# Fitting an antibody to PqqD

The starting design is an antibody Fv, a heavy and a light variable domain, set against a run of strands and loops on its target. That target is pyrroloquinoline quinone biosynthesis protein PqqD from candidate division MSBL1.

Target sequence: MELSKHAKVRMEKFGAVIFDTLKEDVFTTNEQGAEIVQLLQNGKSQREIIEELTNRYDENHDDIASDVNNFLDELAEKEILVGVE

Starting design: VH: EVQLQESGPSLVKPSQTLSLTCSVTGDTKTNVMWSWIRKFPGNKLEYMGYIINDGRTSYHPSLKSRISITRDTSKNQYYLQLNSVTTEDTATYYCARTIMPYWGQGTSVTVSS VL: DIVLTQSPATLSVTPGDSVSLSCRASQSVSDYLHWYQQKSHESPRLLIKYEDELESGIPSRFSGSGSGTDFTLSINSVETEDFGMYFCQQDFTADSTFGGGTKLEIK

Here is the predicted structure of the unmutated complex.
Amino acid sequence: MELSKHAKVRMEKFGAVIFDTLKEDVFTTNEQGAEIVQLLQNGKSQREIIEELTNRYDENHDDIASDVNNFLDELAEKEILVGVE
Amino acid sequence: EVQLQESGPSLVKPSQTLSLTCSVTGDTKTNVMWSWIRKFPGNKLEYMGYIINDGRTSYHPSLKSRISITRDTSKNQYYLQLNSVTTEDTATYYCARTIMPYWGQGTSVTVSS
Amino acid sequence: DIVLTQSPATLSVTPGDSVSLSCRASQSVSDYLHWYQQKSHESPRLLIKYEDELESGIPSRFSGSGSGTDFTLSINSVETEDFGMYFCQQDFTADSTFGGGTKLEIK
């Protein structure tokens, strides 16, 4: 899975802004969403993202996995994320 | 089809607040970014900051203590307030919808006693 | 802040010449580099977005190239309507910045 070629990401203090150059709109996210997007830009898989965030935070693995899965599903529904099985 | 128009005073005294309005017509997008940019004498452009339709803002660090960008969704208007102006704030001020190349006409503001 | 250095400051040419305008970034901005034209008493006009994407309605004699820190705006066969100021902008970071501009003027 990877970000669409039409998705242009900019990091912000509040998280990130993702510009969709095809739809001509903007998707925003909080700081945790911005971390997930950076890991996607670095070629990380869904599993690798969950593992890395679980190691970074003293939080329940299943809660992190649920948050990551829901966020990636939202990106896929908006066609910001492509190649999702 | 998208048109932006800046309005406000052309002359402001030092230490006062500069208040400008950007009026938008023809725009049907709901999730876009509205920016304020200014051009100083000598053709130097400065990106001042933005507001997104969800209310989130971002400001240039040099202006953060003095700038406020707000909106009125019922009027489709976007506002710039710049507090405590000096003669160094003399510029042409533009509003823009960034990424999708719509700029207003610009409004010239002089800060002078 | 990312500093964009445009060169030359002024470029004097005859209509029909082909020209290249340079923009250098103090650090990589990936392809988040845009080019604008501004004529006297007009608003800036977007020419090229994201390094090399020609904006709709812009003549094909304009093109962009480069990447990372070195970017070029090319104008093939300059027309009289092309004289004016040209600015590059990066929005790779939240603190978007503009270059100092290049003035394209008639020789």

All structures and binding outcomes here are computer predictions, not measurements. Numbering runs sequentially along each chain rather than following an antibody scheme. Binder residues are marked heavy or light, and the rest belong to the target.

Heavy N31 pairs backbone to backbone with V26, while heavy M33 and I99 rest against F19. Heavy Y50 and S58 hydrogen-bond to E12, and heavy R56 lies against F14. Light D31 and D91 form salt bridges with K8 and R10 respectively, and light Y32 and Y50 flank K8.

Each round tests mutations on the baseline, the best design so far.

## The heavy loops along the target's strands

Round 1. Is heavy T98N, in CDR-H3, worth making?

Result: Not for binding; no change is expected. Neither threonine nor asparagine keeps a lasting contact with the target, so this small polar swap has little to act on.

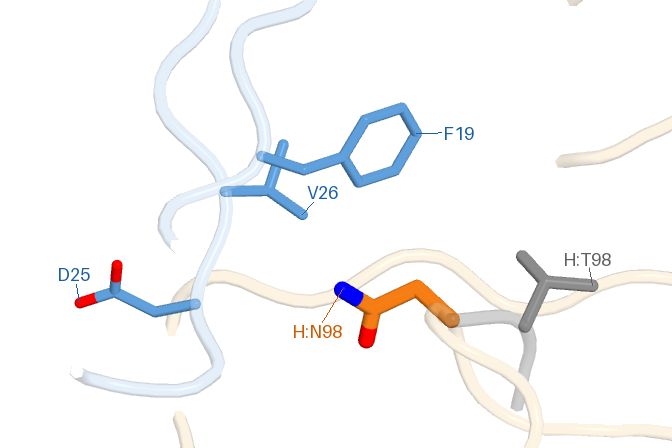
Heavy T98N near F19, D25 and V26, with the old side chain gray, the new one orange and target residues blue. Throughout, dashed lines are the polar contacts of just the one model drawn; the text counts only contacts that most of the models share.

Round 2. Is heavy R56I, in CDR-H2, an improvement over the baseline?

Result: Yes, predicted binding improves, and this becomes the baseline. Arginine lies against F14 and hydrogen-bonds to the T29 backbone. Isoleucine gives up that bond but touches both F14 and T28. Heavy I52 also settles against V26, while heavy S58 loses its bond to E12. A compact, greasy side chain seems to suit the F14 ring and T28 methyl better than a long, charged one.

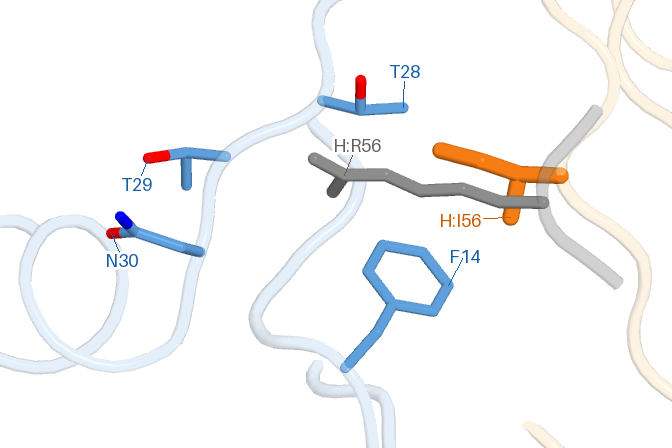
Heavy R56I beside F14, T28 and T29.

Round 3. True or false: heavy I99A, in CDR-H3, boosts predicted affinity.

Result: False; it stays about level, so the baseline stands. Isoleucine leans on F19 and E24, and alanine holds on to neither. Those contacts seem dispensable in this particular design.

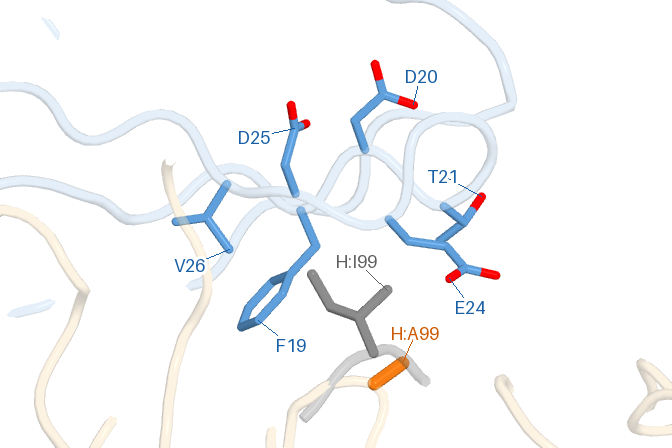
Heavy I99A near F19, T21 and E24.

Round 4. Do heavy N31W, I52L and I99W together leave predicted binding unchanged?

Result: No, it falls sharply. In CDR-H1, heavy W31 loses asparagine's backbone pairing with V26 and only grazes E24. Heavy L52 leaves V26 and skims T28, while heavy W99 keeps F19 and trades E24 for T21. Heavy D54 loses its bond to T28, and new E12 contacts from heavy S58 and light A94 don't compensate. Broken strand pairing is a plausible cause, though no mutation is isolated.

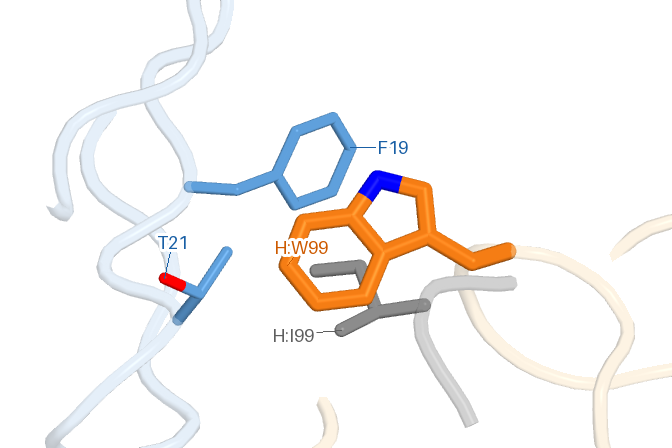
Heavy I99W beside F19 and T21, with the old binder laid onto the new pose.

Round 5. Could you tell me whether heavy N31Y with heavy D54N improves affinity?

Result: No, computed affinity drops steeply. Heavy Y31 still touches V26, but the backbone bond is gone. In CDR-H2, heavy N54 only brushes T28, where aspartate made a hydrogen bond, and heavy I52 slips off V26. Like the previous round, this hints that a bulky ring at heavy 31 disturbs the strand pairing.

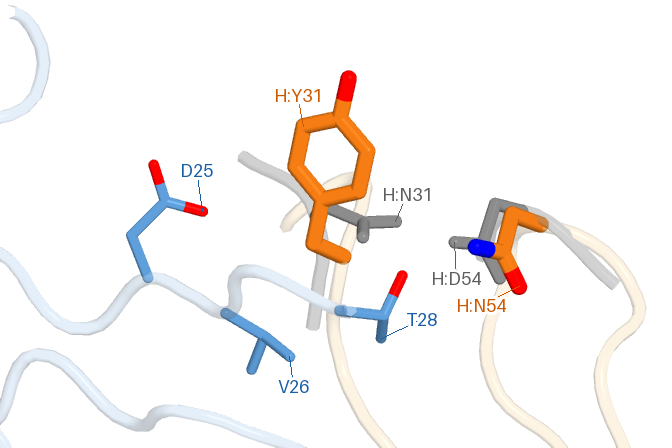
Heavy N31Y and D54N beside D25, V26 and T28.

## Around K8, R10 and E12

Round 6. Are light D31K, D91W and A94H worth making together?

Result: Probably not; a large loss of binding is predicted. The variant has no reliable pose, so its contacts can't be read. In the baseline, light D31 in CDR-L1 forms a salt bridge with K8, while light D91 and A94 in CDR-L3 sit loosely by R10. Adding positive charge and bulk while removing acids probably suits this basic patch poorly.

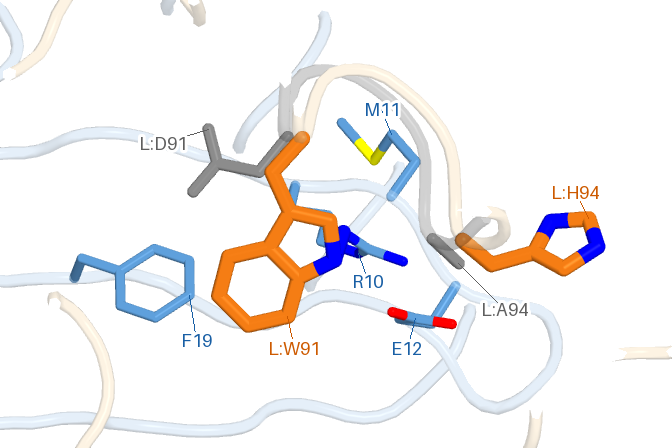
Light A94H and D91W near R10, M11 and E12.

Round 7. Does combining heavy V32I, heavy I99M and light A94G improve on the baseline?

Result: No, it is predicted to be on par, so the baseline stays. Heavy I32 turns a glancing contact into a firmer one with D25. Flexible light G94 makes a backbone hydrogen bond with M11, which alanine only brushed. Heavy M99 trades F19 and E24 for T21, and heavy M100 loses E24. The gains and losses may simply cancel.

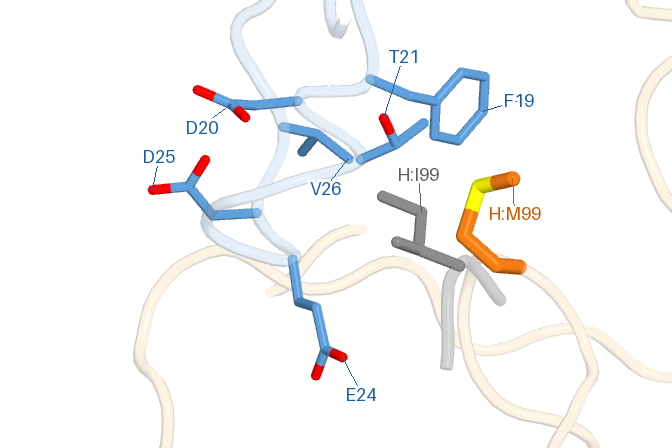
Heavy I99M near F19, T21 and E24.

Round 8. True or false: heavy Y50K, S58Y and R97H together raise predicted affinity.

Result: False; it falls a long way, and the modelled pose is too uncertain to interpret. In the baseline, heavy Y50 in CDR-H2 lies against E12 and hydrogen-bonds to it, while heavy S58 and R97 just reach E12 and E24 respectively. Losing the tyrosine is the natural suspect, but the blame can't be divided.

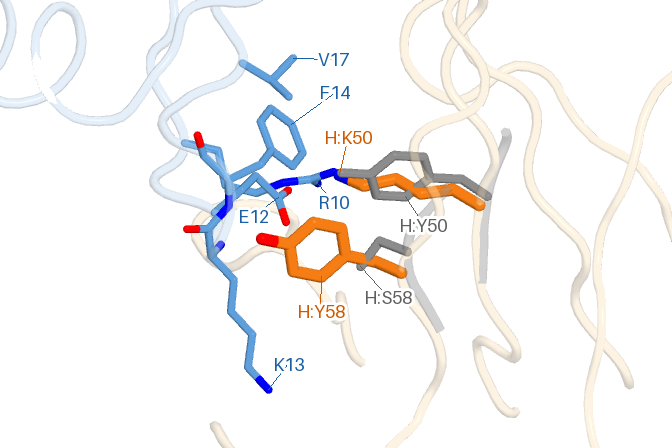
Heavy Y50K and S58Y near R10, E12 and F14, with the variant laid onto the earlier design's pose.

Round 9. Does heavy D54N with light Y50F leave predicted binding unchanged?

Result: No, it goes up, and both mutations join the baseline. Heavy N54 keeps the hydrogen bond to T28. Light F50, in CDR-L2, sits against K8 and T21 as tyrosine did, suggesting the ring is enough without its hydroxyl. Light D91 gains a backbone hydrogen bond to R10. Neither mutation can claim the gain alone, but heavy D54N is tolerated here, which points to heavy N31Y as the trouble in round 5.

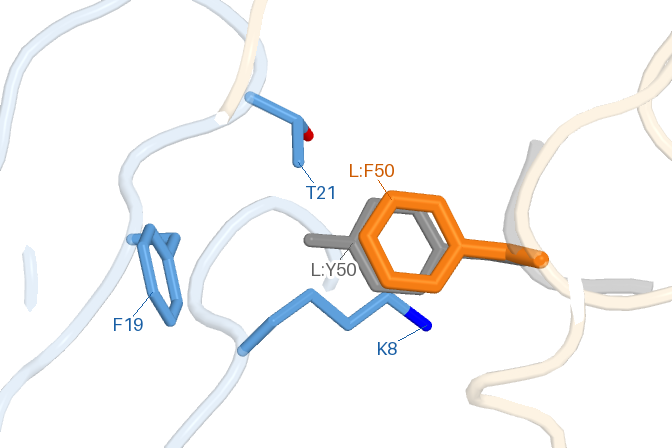
Light Y50F beside K8, F19 and T21.

Round 10. Can you say whether heavy Y50R with light D31T improves affinity?

Result: No, modelled affinity drops. Heavy R50 replaces tyrosine's hydrogen bond to E12 with a salt bridge, but brings positive charge close to R10. Light T31 loses the K8 salt bridge. Heavy I52 shifts from V26 to F14, heavy M33 leaves V17, and heavy N54 lets go of T28. With R10 so near E12, a neutral partner may fit better than a positive one.

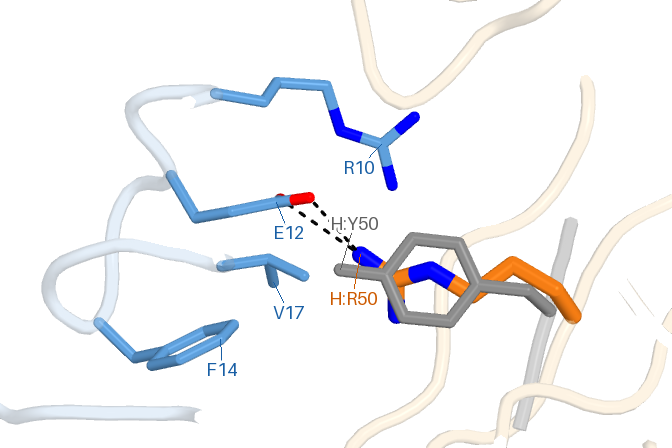
Heavy Y50R among R10, E12, F14 and V17.

Round 11. Is it worth pairing heavy T98R with light D31I?

Result: Probably not; binding is predicted to fall heavily, with no trustworthy pose. Heavy T98 only skims F19 in the baseline, and arginine is much longer and charged. Isoleucine at light 31 cannot form a salt bridge with K8. Either could be responsible.

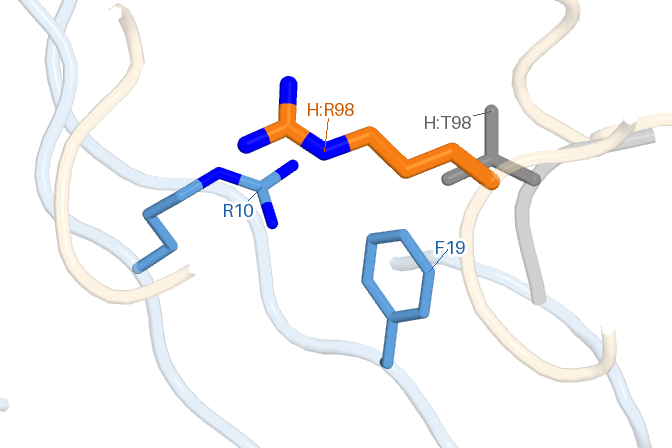
Heavy T98R near R10 and F19.

Round 12. Are heavy Y50H, heavy S58N and light F92Y together an improvement over the baseline?

Result: No, they are a predicted step backward. Heavy H50 loses the E12 bond and only grazes R10, perhaps because histidine is too short. Heavy N58 loses serine's faint touch on E12, while light 92, in CDR-L3, brushes R10 with either ring. The V17, V26 and T28 contacts lost in round 10 go again, and light E55 moves near the like-charged E24.

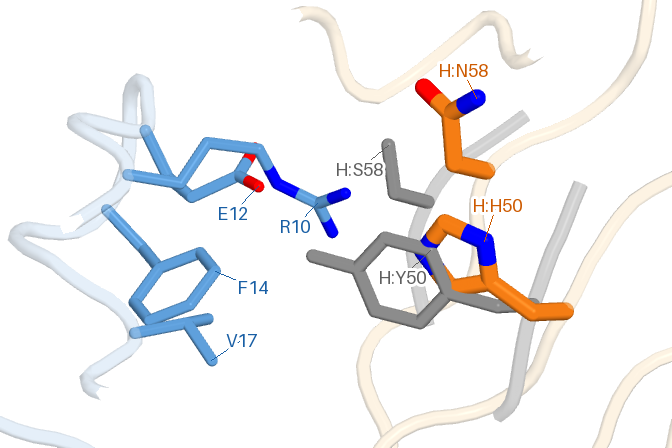
Heavy Y50H and S58N near R10, E12 and F14.

## Around F19 and its neighboring strands

Round 13. True or false: heavy I52L, heavy P101E and light Y32F together boost predicted affinity.

Result: True, it goes up, and all three enter the baseline. Light F32, in CDR-L1, gives up tyrosine's bond to the V9 backbone, keeps K8 and V9, and adds F19. Heavy L52 moves from V26 to T28. In CDR-H3, heavy E101 touches E24 despite their like charges, where proline had no lasting contact.

Elsewhere, light K49 in the framework meets T21 and bonds to its backbone, and heavy T98 reaches D25. Heavy N54 and I56 lose T28, and heavy R97 loses a salt bridge with E24. Better packing around F19 and T21 may outweigh these costs, but the credit is shared.

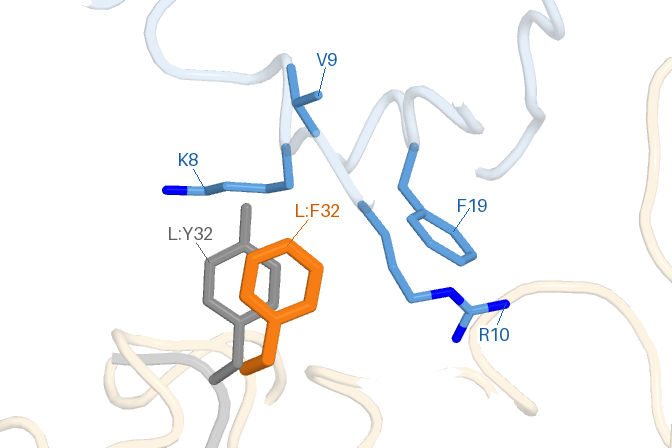
Light Y32F beside K8, V9 and F19.

Round 14. Does heavy N53P, in CDR-H2, leave predicted binding unchanged?

Result: Yes, essentially, so it isn't kept. Proline rests against V26, where asparagine made no regular contact. Heavy L52 adds F14 and V17, and heavy Y50 bonds to R10. The contacts don't explain why no gain follows.

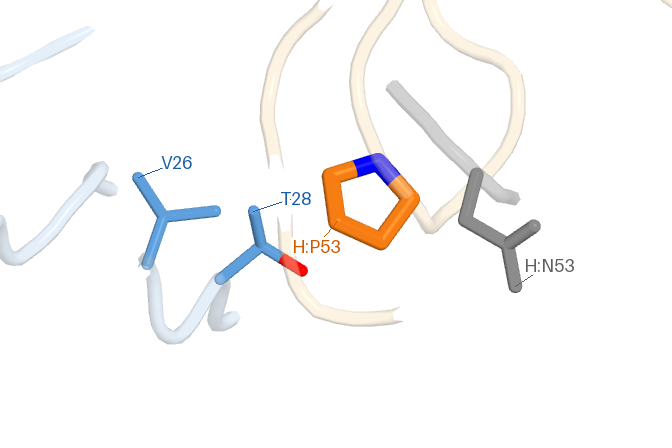
Heavy N53P near V26 and T28.

Round 15. Could you tell me whether heavy I99A improves affinity on this baseline?

Result: No, predicted affinity drops. Isoleucine lightly touches F19, D20, T21 and E24. Alanine loses that reach, though heavy K29 gains a bond to the E24 backbone. The same mutation is neutral in round 3, so its cost seems to depend on the surrounding design in a way these faint contacts don't explain.

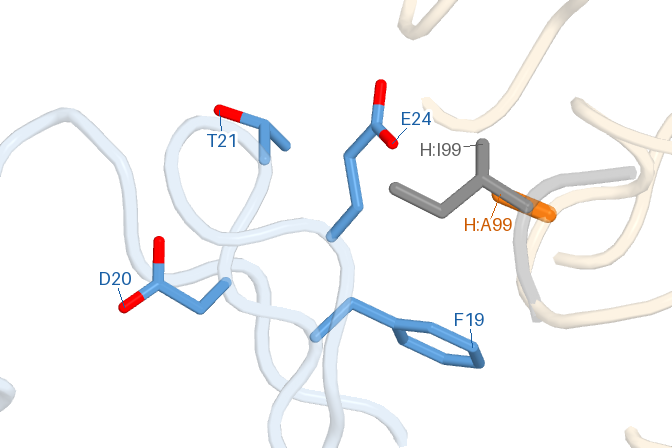
Heavy I99A near F19, D20, T21 and E24.

## The interface as a whole

The best design comes from round 13 and carries heavy I52L, D54N, R56I and P101E with light Y32F and Y50F. It is predicted to bind far better than the start, with a confidently modelled interface.

Final design: VH: EVQLQESGPSLVKPSQTLSLTCSVTGDTKTNVMWSWIRKFPGNKLEYMGYILNNGITSYHPSLKSRISITRDTSKNQYYLQLNSVTTEDTATYYCARTIMEYWGQGTSVTVSS VL: DIVLTQSPATLSVTPGDSVSLSCRASQSVSDFLHWYQQKSHESPRLLIKFEDELESGIPSRFSGSGSGTDFTLSINSVETEDFGMYFCQQDFTADSTFGGGTKLEIK

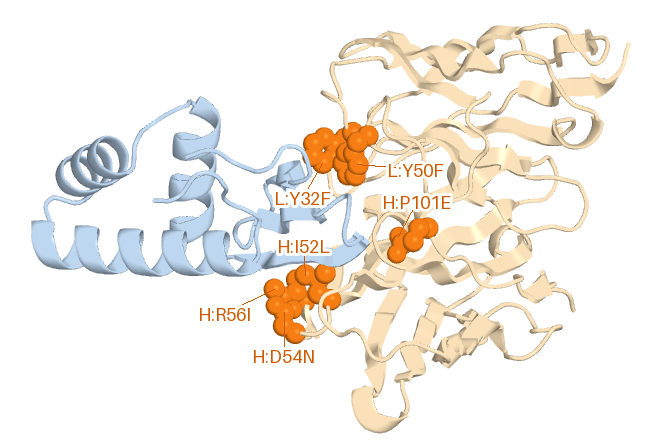
The whole final complex, with the target pale blue, the binder pale orange and side chains that differ from the start as orange spheres.

The predictions favor nonpolar side chains over the target's greasy patches. Isoleucine at heavy 56 covers F14 and is the only gain traced to a single mutation. Heavy M33 and phenylalanines at light 32 and 50 surround F19, while heavy L52 meets T28. Heavy I99 is better left untrimmed in this design.

They also favor keeping the polar anchors: asparagine at heavy 31 for pairing with V26, tyrosine at heavy 50 for E12, and aspartate at light 31 for K8. Every variant replacing one of these fares worse, though always alongside other mutations. Light D91 at R10 and light K49 at T21 and E24 add further polar contacts.

The changes to avoid, going by these predictions, are bulky rings at heavy 31, lost acids or added positive charge near K8 and R10, and anything that costs heavy 50 its neutral hydrogen bond to E12.